# Fitting an antibody Fv to a basic site on Q0ATU2

The site on this target, the protein with UniProt accession Q0ATU2, posed a mixed chemical problem. A binder had to cover a patch of aromatic and aliphatic side chains while accommodating the flexible, positively charged arginines and lysines around it. Every structure and outcome described here was computed, and none was measured.

Target sequence: MLDKKARIRTSREYRNVFEKGKRLSGRFLIIYYVENALDNNRFGFITNKKIGMAVIRNRIKRQLRAIVREYQGQVKNKHDIVLVARAGIGKSSFEGMEKDYIAIMKKAGLFARNANKID

Starting Fv: VH: QVQLVQSGAEVKKPGSSVKVSCKASGYTFTSYWMHWVRQAPGQGLEWIGYINPSTGYTRYNQKFKDKATITADESTNTAYMELSSLRSEDTAVYYCARTDEWYGYMDVWGQGTLVTVSS VL: DIQMTQSPSTLSASVGDRVTITCSASSSISYMHWYQQKPGKAPKLLIYDASYLESGVPARFSGSGSGTEFTLTISSLQPDDFATYYCQQYNDYPLTFGQGTKVEVK

Predicted complex (target, then binder):
């Protein structure tokens, strides 16, 4: 589970990432990301009704939170990052989402070179 | 159920202005962004700009920055676009279309408003 | 600005034909959509995120592609499919559409 301070919470915070952030696309995800003024990272998650029913959308958000939590120690600090689920994500496996997340984060340059659990 | 209804056709003289309305119903107006798109006779689609109705934030295609002014009124669920200093080249059908902020597909369109500029 | 170039501009076809329309982006894009427009009507969302059919769109429509090259295919053209088709990118502002492909009766 992500710590409370590692969550994007308000509409204003989400809007800032959308309006000022960079965007990169993967197979199942799009990420938006922008530097923040904090000492930590914050993560947000977006789905919509085209993804599926609420049960499906909630499952996907839980899986993405689990993936983010597993790799958060590798992420460069001071970023707000929003994960937007693409329509095909409902048919992906956990491993498929995980591989996609890793690939996108590397492409964005958001993984620290020696990122580990120290931070 | 979800519907965008635009104001009627307008015939204008060069140098005048016009204000087109787009009334939304069947959904939460402030949860979607409203775009304006034009189509000159026999031509393709051209993006003008958008408004975020919850904040009033706008973004314009640079081509239309000095031509179009987009506004919204939350109390009436209505978006507006004003075109100034009309020229014959501004003759077109003008559409409003809503989008999900994060996904960018225009899933609901108004019926269009024909603006004719002639002497 | 990202340019979207459709090919062909006009296509004459008969009912039953397989129709393929292409859309090329001037640089790699993350998100693109297809719209159908009939004469005198507003555009209608047909395919979102390159390959997913909007609700109510017949299964004879399909979309594919990634990066810079995208296609819209109608497997067996029907009378209701004579229309103009537009691609649209949602990667960078300004948002841009392809110039359109008119599918007309042969």
């Amino acid at each position: 589970m992500l710590d409370k301070k590692a969550r994007i919470r308000t509409s204003r915070e989400y809007r800032n990432v959308f309006e000022k952030g960079k965007r990169l696309s993967g197979r199942f995800l799009i990420i938006y990301y922008v530097e923040n003024a904090l000492d930590n990272n914050r993560f947000g998650f977006i789905t919509n009704k085209k993804i599926g029913m609420a049960v499906i959308r909630n499952r996907i958000k839980r899986q993405l939170r689990a993936i983010v939590r597993e790799y958060q120690g590798q992420v460069k600090n001071k970023h707000d990052i929003v994960l937007v689920a693409r329509a095909g994500i409902g048919k992906s496996s956990f491993e498929g989402m995980e591989k996609d997340y890793i690939a996108i984060m590397k492409k964005a340059g958001l993984f620290a070179r020696n990122a580990n659990k120290i931070d | 159920q979800v519907q965008l209804v635009q104001s009627g056709a307008e015939v204008k003289k060069p140098g005048s202005s016009v204000k087109v309305s787009c009334k939304a119903s069947g959904y939460t107006f402030t949860s979607y962004w409203m775009h304006w798109v034009r189509q000159a006779p026999g031509q393709g689609l051209e993006w003008i700009g958008y408004i975020n109705p919850s904040t009033g934030y706008t973004r314009y295609n640079q081509k239309f920055k000095d031509k179009a002014t987009i506004t919204a009124d939350e109390s009436t669920n209505t978006a507006y676009m004003e075109l100034s200093s009309l020229r014959s080249e501004d003759t077109a059908v003008y559409y409003c279309a809503r989008t999900d902020e994060w996904y960018g597909y225009m899933d609901v369109w108004g019926q269009g408003t024909l603006v004719t500029v002639s002497s | 600005d990202i340019q979207m170039t459709q090919s062909p501009s006009t296509l004459s076809a008969s009912v039953g034909d397989r129709v393929t329309i292409t859309c090329s982006a001037s640089s790699s894009i993350s998100y693109m959509h297809w719209y159908q427009q009939k004469p005198g009507k507003a555009p209608k969302l047909l395919i979102y995120d390159a390959s997913y059919l909007e609700s109510g769109v017949p299964a004879r429509f399909s979309g594919s592609g990634s990066g810079t090259e995208f296609t819209l295919t109608i497997s067996s053209l029907q009378p209701d499919d004579f229309a103009t088709y537009y691609c649209q990118q949602y990667n960078d502002y300004p948002l841009t559409f392809g110039q359109g492909t008119k599918v007309e009766v042969k």

Binder residues carry HC or LC for the heavy or light chain, and residues without a prefix belong to the target. Numbering is sequential along each chain.

In the starting model, HC W102 lay against Y14, F18, Y32, I46, V82 and V84, with HC Y103 beside it. LC D49 and LC E54 formed salt bridges with R86 and K50, respectively. Each mutant was built on and compared with the baseline, the best design up to that point.

## LC N91W

LC N91, in CDR-L3, hydrogen-bonded to R23 through its backbone. Predicted binding by the tryptophan mutant resembled that of the baseline, which stayed unchanged. The backbone bond survived and the indole rested on R23 and I30, so extra contact here apparently added little.

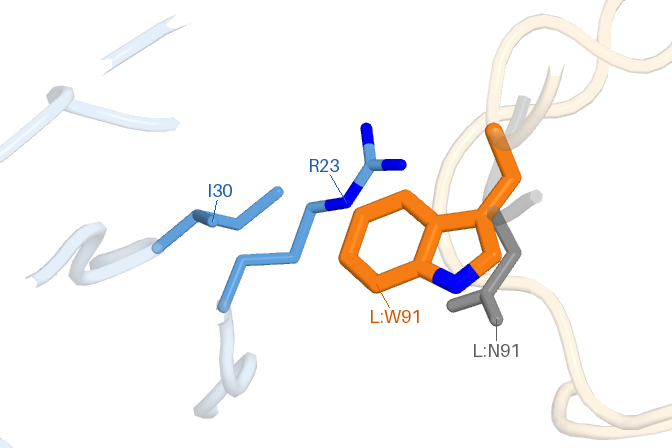
LC N91W beside R23 and I30, with the old side chain in gray, the new one in orange and target residues in blue. Here and below, any dashes link polar atoms that lie close in one sampled model; some don't hold up in repeat predictions, and the text doesn't count them.

## HC W33Y + HC T99S

HC W33, in CDR-H1, only grazed F18, and HC T99, in CDR-H3, had no lasting target contact. Together, the substitutions improved predicted binding and were carried forward.

HC Y33 packed against R15, F18 and E19 and hydrogen-bonded to E19, while HC S99 stayed off the target. The backbones of HC T30 and HC S31 gained bonds to R15, and HC Y50 reached F18, although HC Y103 lost its bond to the I46 backbone. The smaller, hydroxyl-bearing ring probably let CDR-H1 settle against the helix, but neither substitution was tested alone.

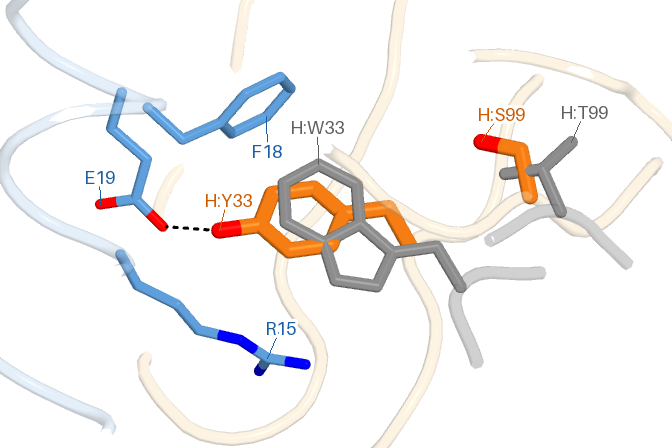
HC W33Y + HC T99S, shown with R15, F18 and E19.

## HC S31Q

HC S31 held R15 by a backbone hydrogen bond. The glutamine mutant was predicted to perform on par with the baseline and was set aside. The bond persisted, as one would expect of a contact that needs no particular side chain.

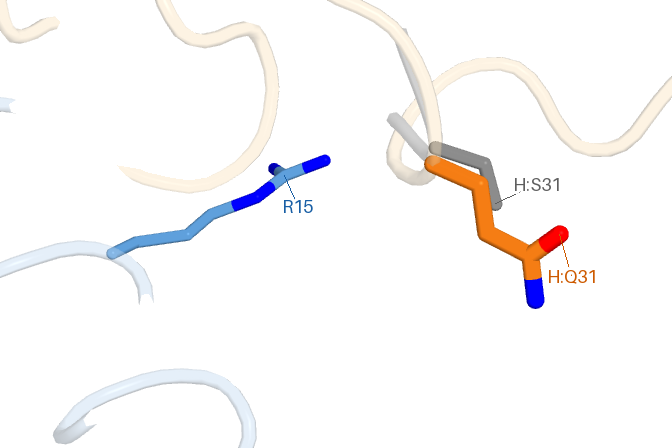
HC S31Q next to R15.

## HC S99A

HC S99 made no steady contact with the target. With alanine there, the modelled interface bound better, and this mutant became the baseline. Alanine did not engage the target either, but nearby HC E101 now packed against R15. An indirect effect on the loop was possible, though the contacts left the cause unclear.

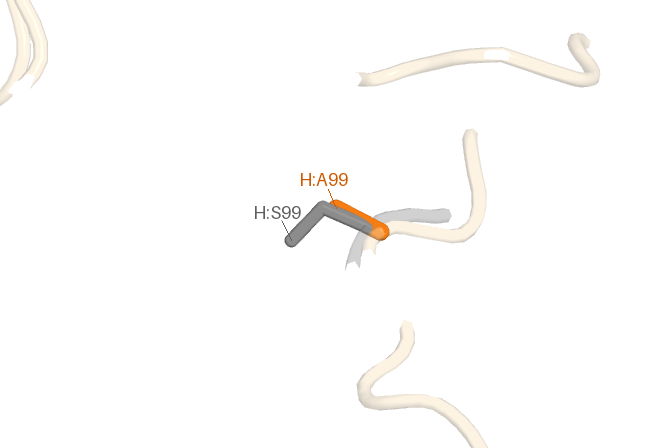
HC S99A, with no target residue near enough to draw.

## HC A99T + LC S28E

Neither HC A99 nor LC S28, in CDR-L1, touched the target consistently. Computed binding by this mutant resembled that of the baseline, so neither substitution was kept. Both new residues also lacked steady contacts, suggesting that an acid without a partner gained little from the target's positive charge.

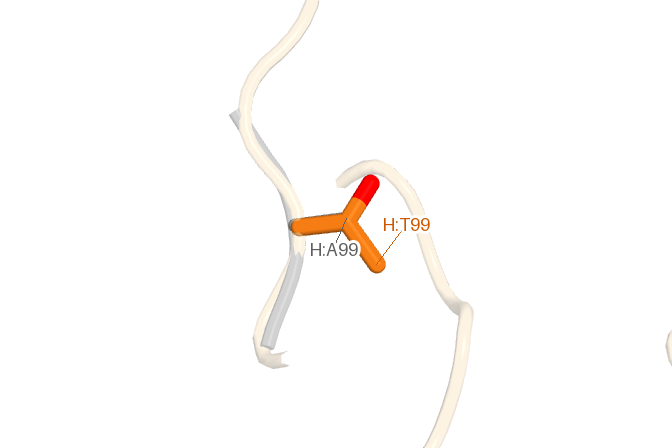
HC A99T, with no target residue within drawing range.

## HC R59I + HC E101V + HC W102V + LC Y48E + LC Y52W

HC R59 bonded to the E19 backbone, HC E101 paired with R15 and touched F18, and HC W102 covered the hydrophobic patch. Framework residue LC Y48 lay against K50, while LC Y52 contacted A87 and the G88 backbone.

The substitutions severely impaired predicted binding and were discarded. The mutant could not be placed reliably on the target, so its contacts were unknown. Losing both a large hydrophobic anchor and a salt bridge was a plausible cause, but no single substitution could be blamed.

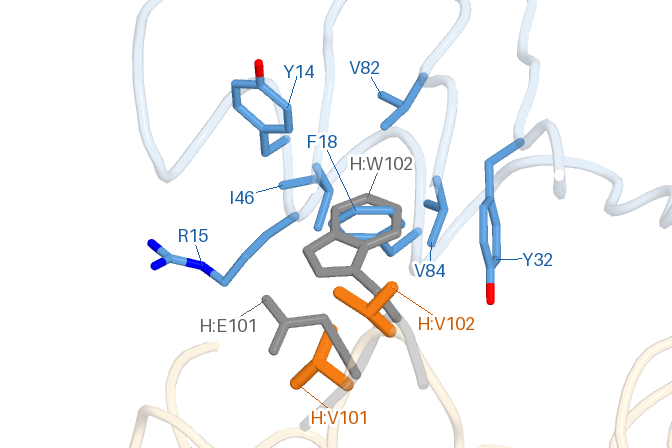
HC W102V + HC E101V among Y14, R15, F18, Y32, I46, V82 and V84.

## HC A99T + HC Y103F

HC A99 lay off the target, while HC Y103 packed against I46, N48, V84 and A85 and bonded to the A85 backbone. The mutant performed on par with the baseline in the prediction and was not adopted.

Phenylalanine lost the A85 bond but lay against I46, T47, N48 and V84. Elsewhere, HC W102 lost a backbone bond to Y32, and new contacts formed with K20, R23 and R86. The ring seemed to matter more than its hydroxyl.

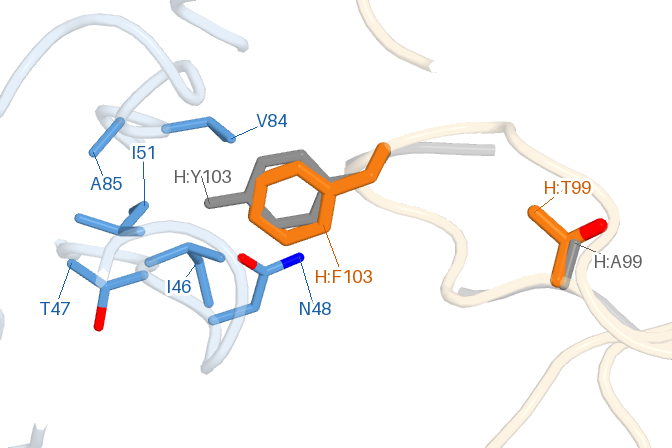
HC Y103F + HC A99T, shown with I46, T47, N48, I51, V84 and A85.

## HC N52W + HC E101Q + HC W102V + LC Y31Q

HC N52, in CDR-H2, hydrogen-bonded to R15 and E19. HC E101 paired with R15, HC W102 spanned the hydrophobic patch, and LC Y31 touched I30. The mutant interface was predicted to bind far worse, and the baseline stood.

HC V102 still reached F18, I46 and V84 but no longer packed against Y14, Y32 or V82. HC Q101 lost the salt bridge, HC W52 traded hydrogen bonds for packing, and CDR-H1 let go of R15. New bonds, including those from LC Q31 to R23 and S25, apparently could not offset the thinner core and the disruption around R15.

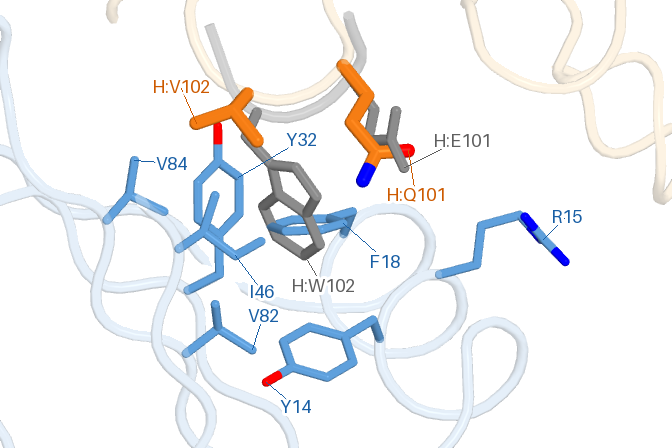
HC W102V + HC E101Q among Y14, R15, F18, Y32, I46, V82 and V84.

## HC Y32S + HC A99T + LC S30G + LC N91D + LC D92S

HC Y32 brushed R15, LC D92 brushed R23, and HC A99 had no steady partner. The backbones of LC S30 and LC N91 bonded to R86 and R23, respectively. Predicted binding slightly surpassed that of the baseline, and all five substitutions were carried forward.

LC D91 formed a salt bridge with R23 and a hydrogen bond to S25. LC G30 kept the R86 bond, and the others made little or no contact. The new charge pair was the likeliest contributor, given that tryptophan at that position had added little, but it was not isolated.

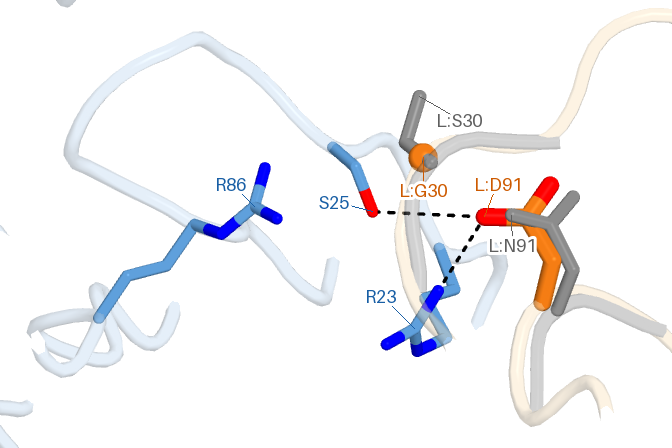
LC S30G + LC N91D near R23, S25 and R86.

## HC S32N + HC E101T

HC S32 made only glancing contact with R15, whereas HC E101 formed a salt bridge to it and leaned on F18. The substitutions impaired predicted binding and were dropped. HC N32 remained marginal, and HC T101 kept only the F18 contact. Losing the charge partner for R15 probably outweighed a new bond from HC D100 to N48.

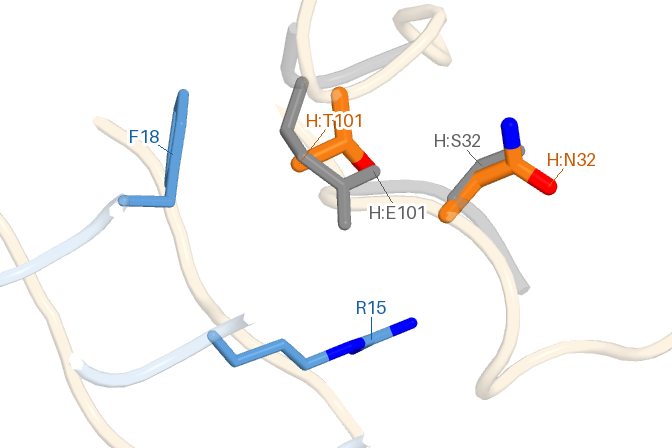
HC E101T + HC S32N beside R15 and F18.

## HC S32N + HC S54E + HC E101T

HC S54, in CDR-H2, skimmed R15, as did HC S32, while HC E101 supplied the salt bridge. This mutant was predicted to perform on par with the baseline, which remained in place.

HC E54 now paired with R15. Because HC S54E was the only difference from the previous mutant, it accounted for the recovery. R15 seemed to need a carboxylate but to accept one from either loop.

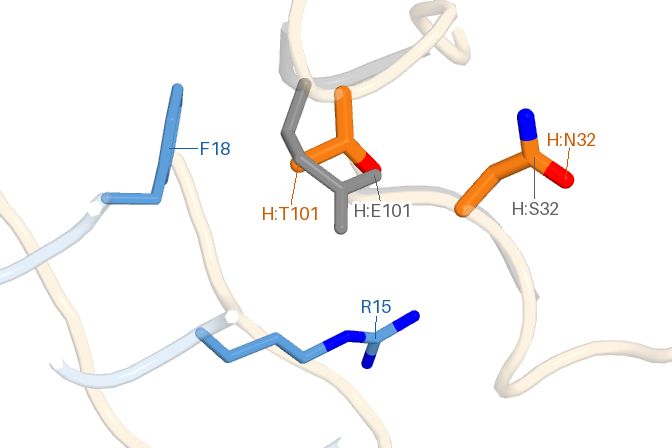
The HC E101T + HC S32N portion of the mutant, with R15 and F18.

## HC S32N + LC G30S

HC S32 lay at the fringe of R15, and LC G30 bonded to R86 through its backbone. The modelled interface bound about as well as before, and the baseline was retained. Both contacts persisted, suggesting that glycine was not essential at this CDR-L1 position.

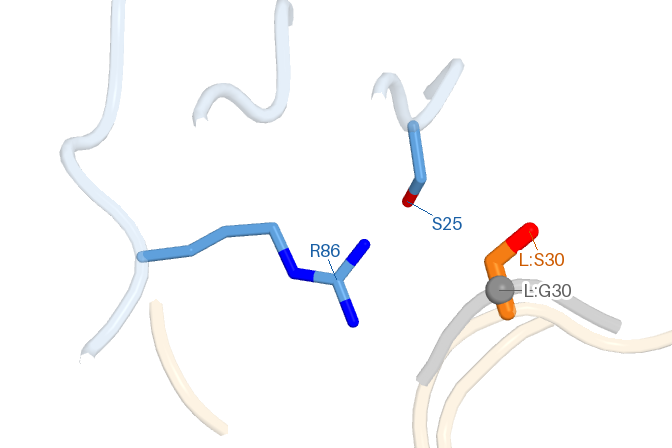
LC G30S near S25 and R86.

## HC S32N + LC Y52W

LC Y52, in CDR-L2, rested on A87 and G88, and HC S32 scarcely reached R15. The substitutions had no clear effect on predicted binding and were not kept. HC N32 stayed peripheral, while the indole preserved the packing and extended to K91. This target loop apparently accepted either aromatic ring.

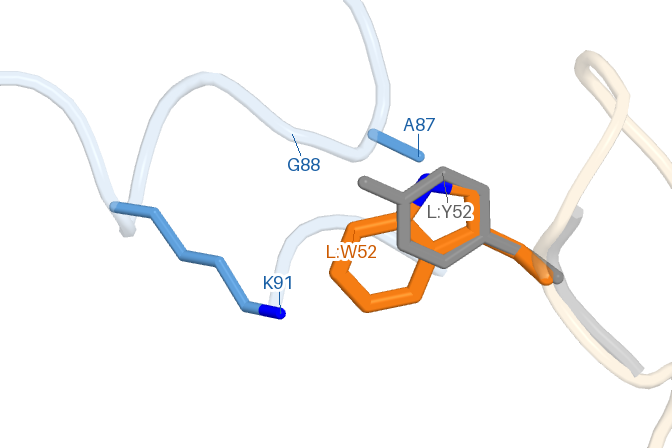
LC Y52W with A87, G88 and K91.

## LC G30L

LC G30 contributed only its backbone bond to R86. The leucine mutant was computed to perform on par with the baseline and was not adopted. It kept the bond and added packing against S25 and G26, again suggesting that the side chain here mattered little.

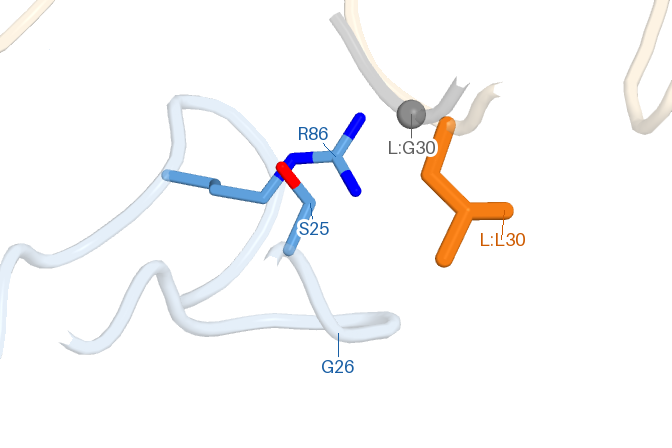
LC G30L with S25, G26 and R86.

## The resulting design

The best design carried HC Y32S + HC W33Y + LC S30G + LC N91D + LC D92S, with HC position 99 back at its original threonine. It was predicted to bind far better than the starting Fv, and its interface was modelled with confidence.

Final Fv: VH: QVQLVQSGAEVKKPGSSVKVSCKASGYTFTSSYMHWVRQAPGQGLEWIGYINPSTGYTRYNQKFKDKATITADESTNTAYMELSSLRSEDTAVYYCARTDEWYGYMDVWGQGTLVTVSS VL: DIQMTQSPSTLSASVGDRVTITCSASSSIGYMHWYQQKPGKAPKLLIYDASYLESGVPARFSGSGSGTEFTLTISSLQPDDFATYYCQQYDSYPLTFGQGTKVEVK

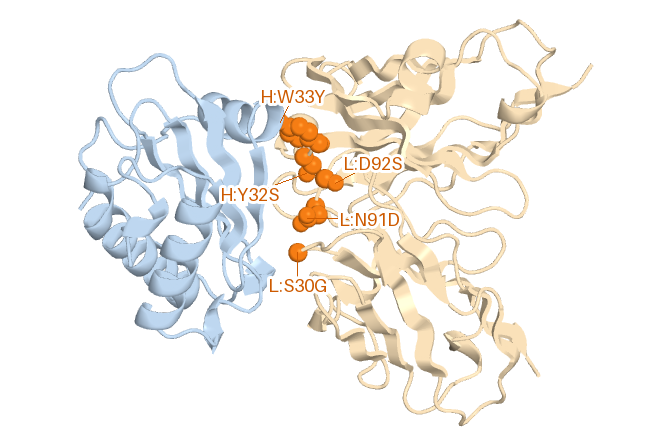
The final complex, with the target in pale blue, the binder in pale orange and side chains that differ from the start as orange spheres.

## What the target wanted

The predictions favored large aromatics at the center: HC W102 across the hydrophobic patch, and tyrosine or phenylalanine at HC 103. Along the helix bearing R15 and E19, they favored HC Y33 and HC N52, both able to form side-chain hydrogen bonds.

Around the rim, they favored acids placed directly against basic residues. The evidence was clearest for R15, served by glutamate at HC 101 or HC 54, and more tentative for LC D91 against R23. LC D49 and LC E54 paired with R86 and K50 but were never varied.

Added bulk at LC 30, LC 52 or LC 91 brought no predicted benefit, and HC 99 showed no simple rule. The changes to avoid were leaving R15 without an acidic partner and, probably, shrinking HC W102, since both mutants with the largest predicted losses carried valine there, among other substitutions.